# Nanobody mutations against an AlpA family phage regulatory protein

The target was an AlpA family phage regulatory protein from Pseudomonadota.

Target sequence: MQTAPQSSEQSNSPPIPIKALRIKDVLEKTGLSRTHTYRLIERGDHPKPIQLSERVFLWDEADIDEWLIAKFKEAR

Starting nanobody, numbered sequentially along the chain: QVQLQESGGGLVQAGGSLRLSCAASAAIDRLFGMGWYRQAPGKERAAAAAAYFVGITSAADSVKGRFTISRDNAKNTVYLQMNSLKPEDTAVYYCAAADDDSDEWDYWGQGTQVTVSS

Modelled complex:
């Protein structure tokens, strides 16, 4: 188990693990209501999920984090 | 609370087409999904087709290629275009909608009868 990244000249960092989020987890992270989130996704203004099965939709947490960072930068 | 009203059912000859409509009392872009179920006499209600947020759709194997689901957000309406109808498609068709990704549909319409004669 590695406890820290290697030192300088970091050319081979281990990949960040993917964390899949369900809609509940997305709402908790963004602070948005379910209704607003669906509307933003429909308009193309929010990261889209993948569909794993008929009713199961997953988001990559990294995509949500990047989206939030961009939103906060836009407001400045 | 969302109320759903189906229309467009009726009697049609085998090989024919019908379009069902389901009007919602609230904006449909707030919903996780909307779908069509059907129930033939003496049978359990079964999924026919569904449309989810972001425009993702599904259809039961028995109707793939023949039924197409679509949405009109401006009219708060979902449609089921039914082509190449067969007598085994005879059923009461119900519209359903869900607020979230749970296994349950939260809202149901009253149903509309579709009868396909041979």
């Amino acid at each position: 188990m590695q406890t820290a990244p290697q030192s300088s000249e970091q050319s081979n960092s281990p990949p960040i693990p993917i964390k899949a989020l369900r809609i509940k987890d997305v709402l908790e992270k963004t602070g948005l209501s379910r209704t607003h989130t669906y509307r933003l996704i429909e308009r193309g203004d929010h990261p889209k999920p993948i569909q794993l099965s008929e009713r199961v939709f997953l988001w990559d947490e990294a995509d949500i984090d990047e989206w939030l960072i961009a939103k906060f930068k836009e407001a400045r | 609370q969302v109320q759903l009203q189906e229309s467009g059912g009726g009697l049609v000859q085998a090989g024919g087409s019908l379009r069902l409509s389901c009007a919602a009392s609230a904006a449909i872009d707030r919903l996780f999904g909307m779908g069509w179920y059907r129930q033939a006499p003496g049978k359990e209600r079964a999924a026919a087709a569904a449309a989810y947020f972001v425009g993702i759709t599904s259809a039961a194997d028995s109707v793939k290629g023949r039924f197409t689901i679509s949405r009109d957000n401006a009219k708060n309406t979902v449609y089921l275009q039914m082509n190449s109808l067969k007598p085994e498609d005879t059923a009461v068709y119900y519209c359903a909608a869900a607020d979230d990704d749970s296994d349950e549909w939260d809202y149901w319409g009253q149903g509309t009868q579709v009868t396909v004669s041979s």

All structures and outcomes here were computed, not measured by experiment.

## The CDR1 and CDR2 phenylalanines

Following F32P+F53I+D101E, the nanobody was predicted to bind far more weakly than the starting design, which remained the baseline. Binder F32 had rested against target Y38, R55 and F57, and binder F53 had covered a hydrophobic patch formed by target Y38, I41, P49, F57 and W59. In CDR3, D101 had formed a salt bridge with target R22 and touched target I23. The candidate could not be placed reliably, and no single mutation could be blamed.

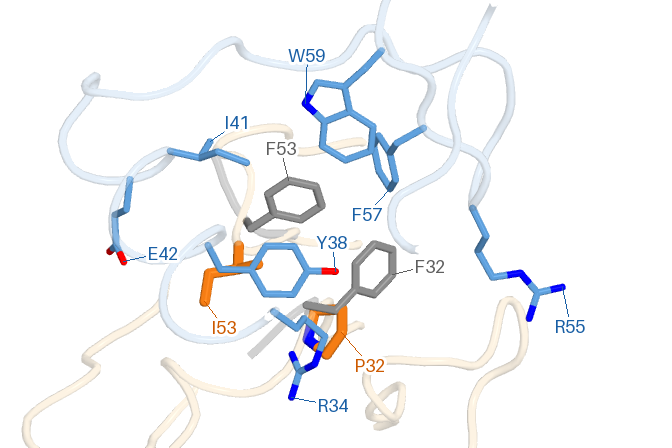
F53I and F32P, with old side chains in gray and new ones in orange, near target residues in blue, including Y38, I41 and F57. These views use one predicted model apiece and draw its polar contacts as dashes; a bond that most other predictions lack is treated as absent in the text.

F32W+F53L+S102R was expected to weaken the complex greatly. It enlarged the ring at binder position 32, removed the ring at 53, and put a positive charge on a CDR3 residue whose backbone had hydrogen-bonded to target R55. Crowding or repulsion may have contributed, but there was no dependable structure to check this against.

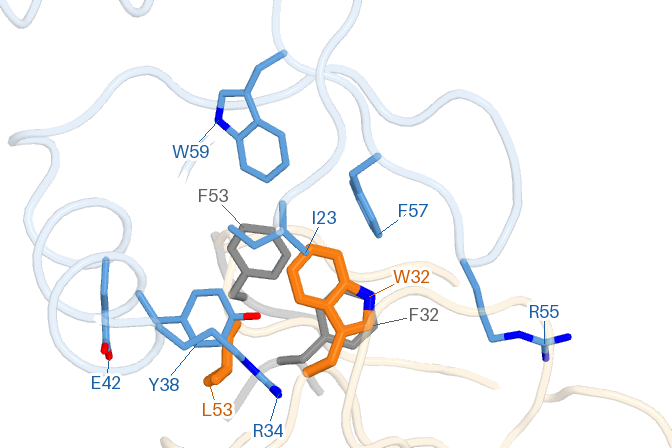
F32W and F53L near target Y38, R55, F57 and W59.

## The acidic stretch of CDR3

The predicted binding outcome for D103E, compared with the baseline, was a wash, and the mutation was not kept. Aspartate and glutamate each only grazed target R55, so the extra methylene apparently had little to gain or disturb.

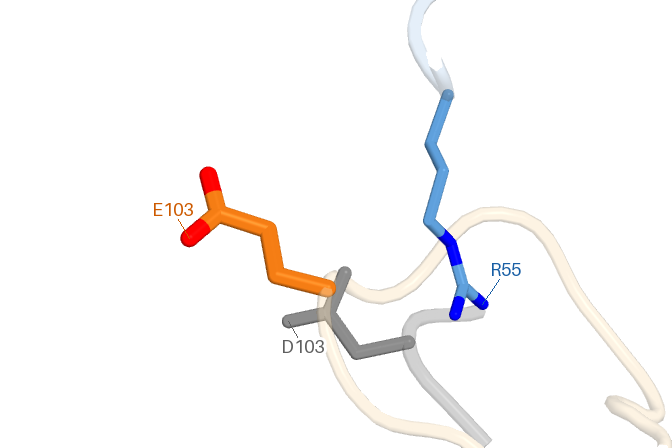
D103E beside target R55.

The D100E variant lost predicted affinity. Binder D100 had hydrogen-bonded to target R55 through its backbone, and the variant's placement was uncertain. Glutamate offers the same backbone and charge, so that contact did not explain the loss.

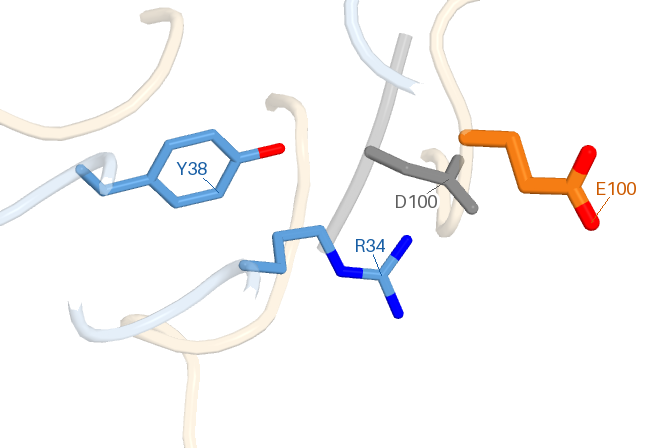
D100E near target R34 and Y38.

Following V54A+D100N+D101L, modelled binding was weaker. In CDR2, A54 still touched target I41 but lacked the backbone hydrogen bond to target E42. Binder N100 lost the backbone bond to target R55, and the uncharged L101 gave up the salt bridge to target R22, only brushing target L27 and R34. Binder Y52 also lost contact with target E54 and R55, while binder Y37 gained a hydrogen bond to that glutamate. The lost polar contacts plausibly mattered, though the mutations were not separated.

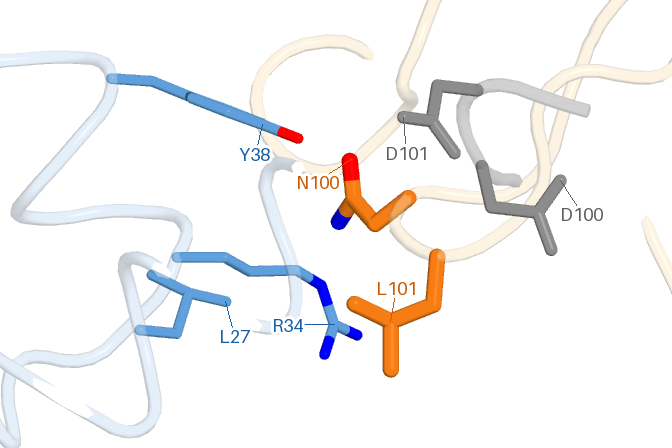
D101L and D100N near target L27, R34 and Y38, with the old binder superimposed on the new pose.

## CDR2 and the hydrophobic patch

F53M+S58R was expected to leave the complex much weaker. A flexible methionine replaced the ring on the hydrophobic patch, and a long arginine replaced the serine that had hydrogen-bonded to target E54. Arginine can pair with glutamate in principle, but no trustworthy arrangement emerged to show such a pair.

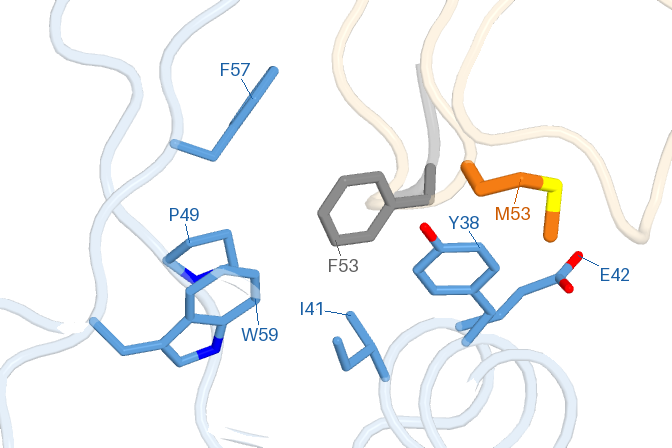
F53M among target Y38, I41, P49, F57 and W59.

For F53G, the computed outcome against the baseline was a gain, and this candidate became the new baseline. Glycine gave up the ring's broad contact and only skimmed target Y38. The neighbouring binder V54, however, now reached target P49 and F57, and binder D29 settled against target T35. Removing the side chain, perhaps helped by glycine's flexible backbone, seemed to let the valine take over the patch.

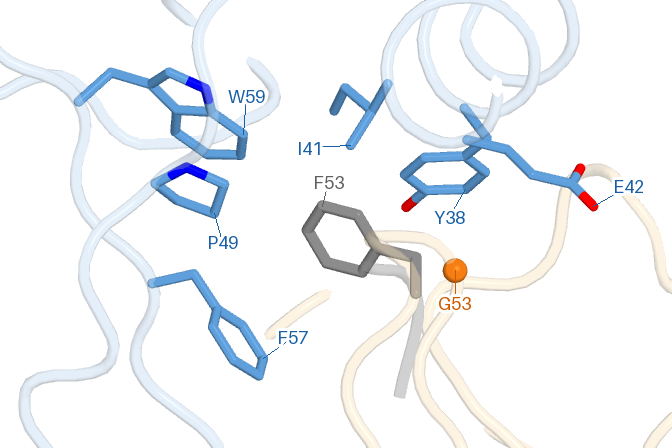
F53G facing target Y38, I41, P49, F57 and W59.

The F32N+V54S variant of this new baseline suffered a large drop in predicted affinity. Binder F32 had lain against target R55 and F57, and binder V54 against target Y38, I41, P49, F57 and W59. Small polar side chains probably covered these surfaces poorly, although the new contacts could not be established.

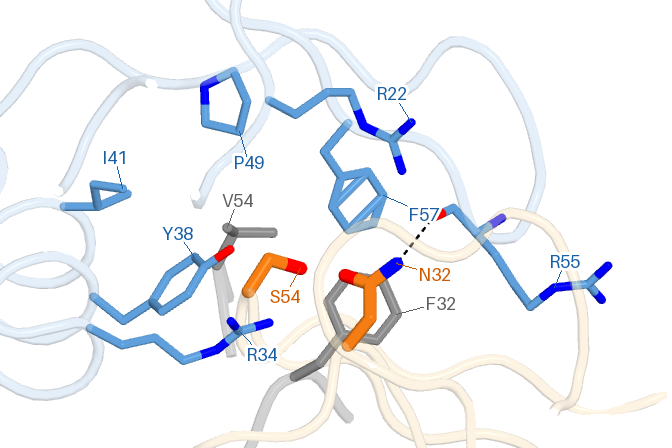
V54S and F32N near target Y38, I41, P49, R55 and F57.

Following G53F+V54R, the nanobody was predicted to bind far more weakly, with no well-defined position on the target. The pair restored the ring at binder position 53 and replaced the valine on the patch with a long, charged side chain. Since the starting design had docked with that ring in place, the arginine was the likelier cause of the uncertain placement.

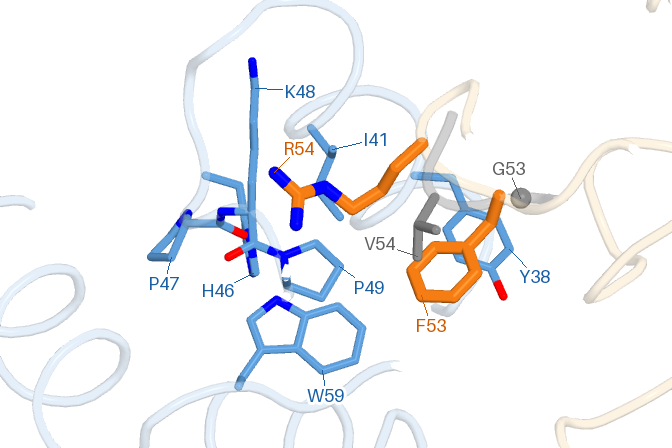
V54R and G53F near target Y38, I41, P49 and W59, with the variant superimposed on the earlier design's pose.

V54L+D103T was expected to weaken the complex sharply. Leucine kept binder position 54 hydrophobic but changed its length and branching, while threonine replaced a CDR3 aspartate whose backbone bonded to target R55 in this baseline. The patch may have been selective for shape, but the paired mutations and an unreliable structure left that open.

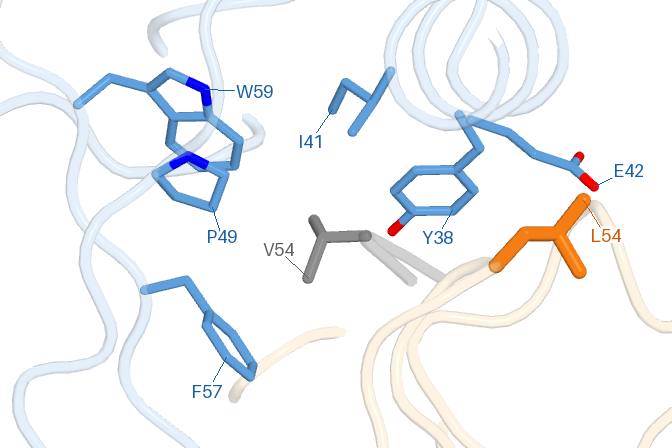
V54L near target Y38, I41, P49 and F57, with the variant overlaid on the earlier design's pose.

## The loops facing target R34, Y38 and R55

The predicted outcome for D29S+R30S in CDR1 was a gain in binding, and both mutations joined F53G in the baseline. Binder D29 had leaned on target T35, whereas S29 made only glancing contact. Binder R30 had hardly engaged target R34, T35 and Y38, but S30 formed a backbone hydrogen bond to target R34. Removing a bulky positive side chain may have eased the loop's approach to this arginine-bearing helix, although neither serine was tested alone.

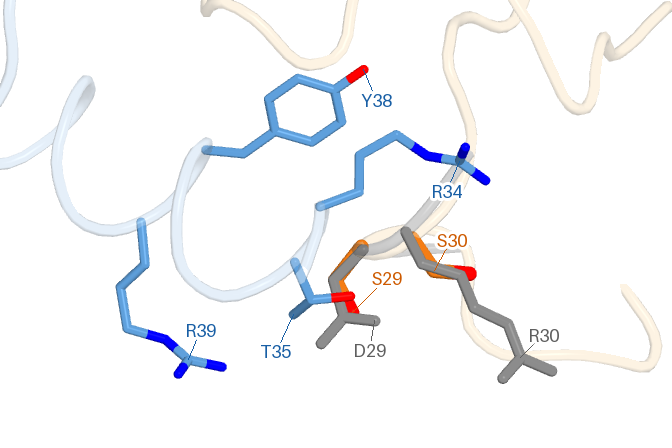
R30S and D29S beside target R34, T35, Y38 and R39.

The V54P+S102D+D103G variant lost much of its predicted affinity. Binder V54 had occupied the patch, while binder S102 had made a backbone bond to target R55 and binder D103 had lain at that arginine's edge. Proline restricts a backbone and glycine loosens it, so either loop might have changed shape, but the modelled complex was too uncertain to tell.

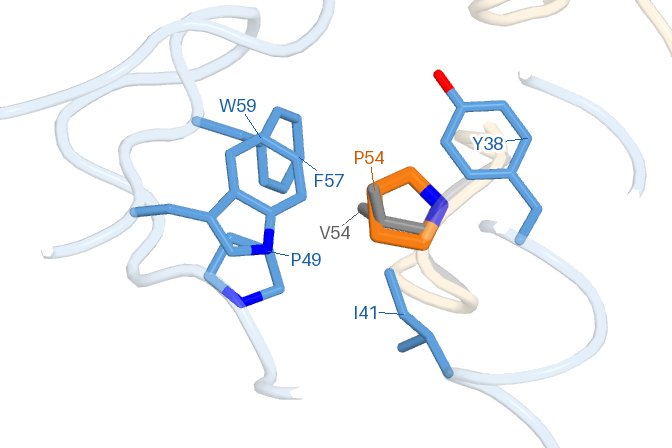
V54P among target Y38, I41, P49, F57 and W59.

Following S29H+S30R+E104T, computed binding was far weaker. Binder H29 still only brushed target T35 and Y38, the restored R30 kept the backbone bond to target R34, and T104 in CDR3 kept the one to target R55. These unchanged contacts did not account for the result.

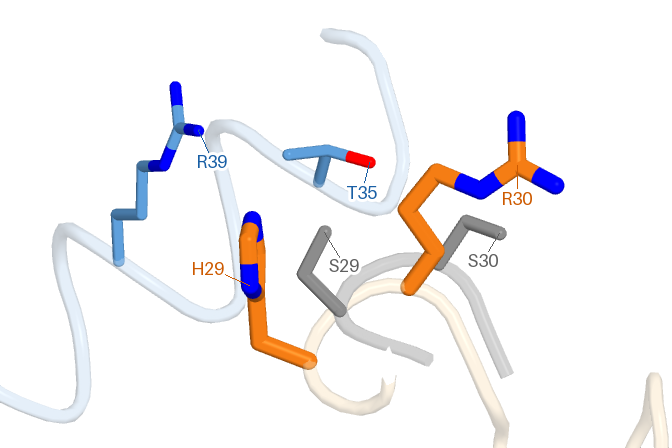
S30R and S29H near target T35 and R39.

## Polar contacts with target E54, R22 and R55

Y52F+D99N was expected to weaken the complex. Binder F52 still lay against target E54, R55 and F57, but without the hydroxyl it lost the hydrogen bonds to that glutamate's side chain and backbone. Binder N99 retained the backbone bond to target R34, which made the missing hydroxyl the more plausible, though unproven, cause.

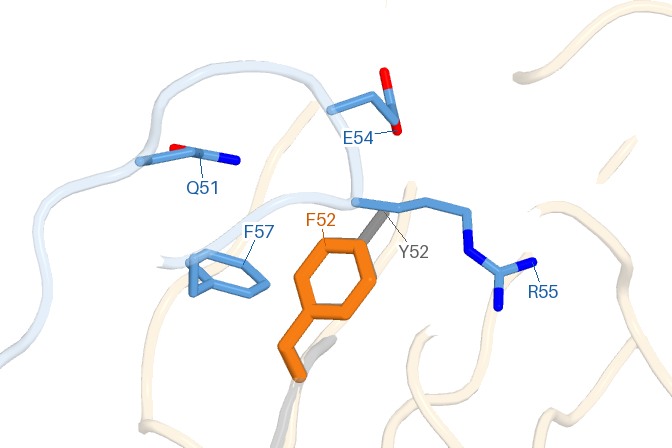
Y52F beside target Q51, E54, R55 and F57.

For D101M, the predicted outcome relative to the baseline was a large loss. Methionine made nonpolar contact with target R22 and I23, but the salt bridge and backbone bond to that arginine disappeared, as did the backbone bond from binder D100 to target R55. This single mutation suggested that packing was a poor substitute for charge pairing here.

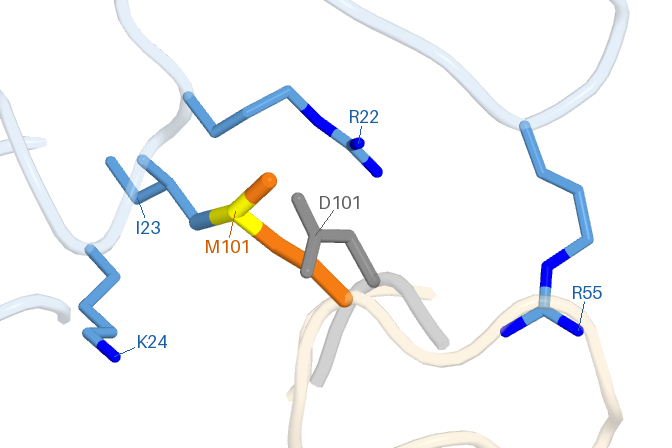
D101M near target R22, I23, K24 and R55.

The L31F+D99G+W105D variant gained predicted affinity and became the baseline. Binder W105 had rested on target R55, and D105 formed a salt bridge with it instead. Binder F31 stayed peripheral, near target Y38, and binder G99 kept the backbone bond to target R34. Backbone bonds from binder D100 and E104 to target R55, and from binder D101 to target R22, were lost. The new charge pair may have outweighed those losses, but no candidate isolated it.

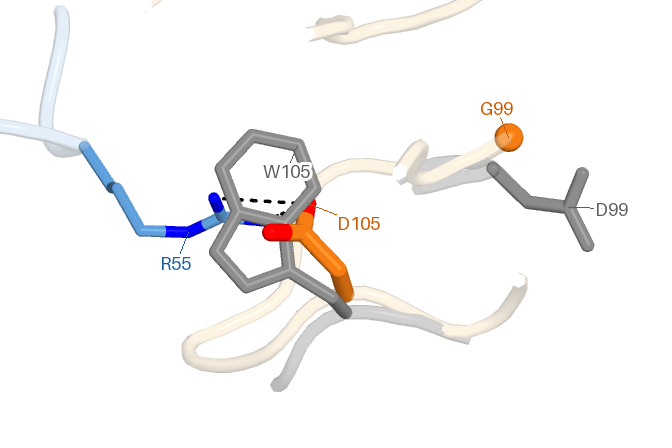
D99G and W105D with target R55.

## The interface as a whole

The best design carried D29S+R30S+L31F+F53G+D99G+W105D. It was predicted to bind far better than the starting nanobody, and its interface was modelled with confidence.

Final sequence: QVQLQESGGGLVQAGGSLRLSCAASAAISSFFGMGWYRQAPGKERAAAAAAYGVGITSAADSVKGRFTISRDNAKNTVYLQMNSLKPEDTAVYYCAAAGDDSDEDDYWGQGTQVTVSS

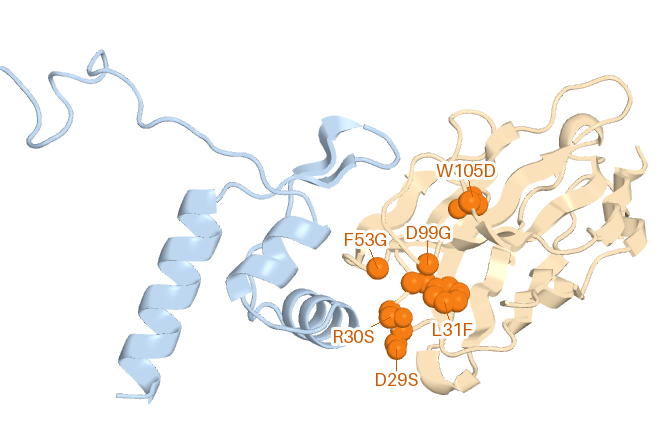
The final complex, with the target in pale blue, the binder in pale orange and side chains that differ from the start as orange spheres.

The predictions favored a compact valine at binder position 54 on the patch of target Y38, I41, P49, F57 and W59, with glycine beside it at 53. Around it, the binder's aromatic F32 and aliphatic I56 also covered target F57, while the hydroxyl-bearing binder residues Y52 and S58 hydrogen-bonded to target E54.

At the target's arginines, they favored aspartates at binder positions 101 and 105, paired with target R22 and R55 respectively. The small binder residues S30 and G99 reached target R34 through their backbones, as binder S102 and D103 did for target R55.

On the same predictions, the clearest changes to avoid were replacing binder D101 with a hydrophobic residue and lengthening binder D100 to glutamate. Replacing binder F32 or V54, removing the hydroxyl of binder Y52, and putting bulky residues at binder positions 29 and 30 were also disfavored, though each was tried only alongside other mutations.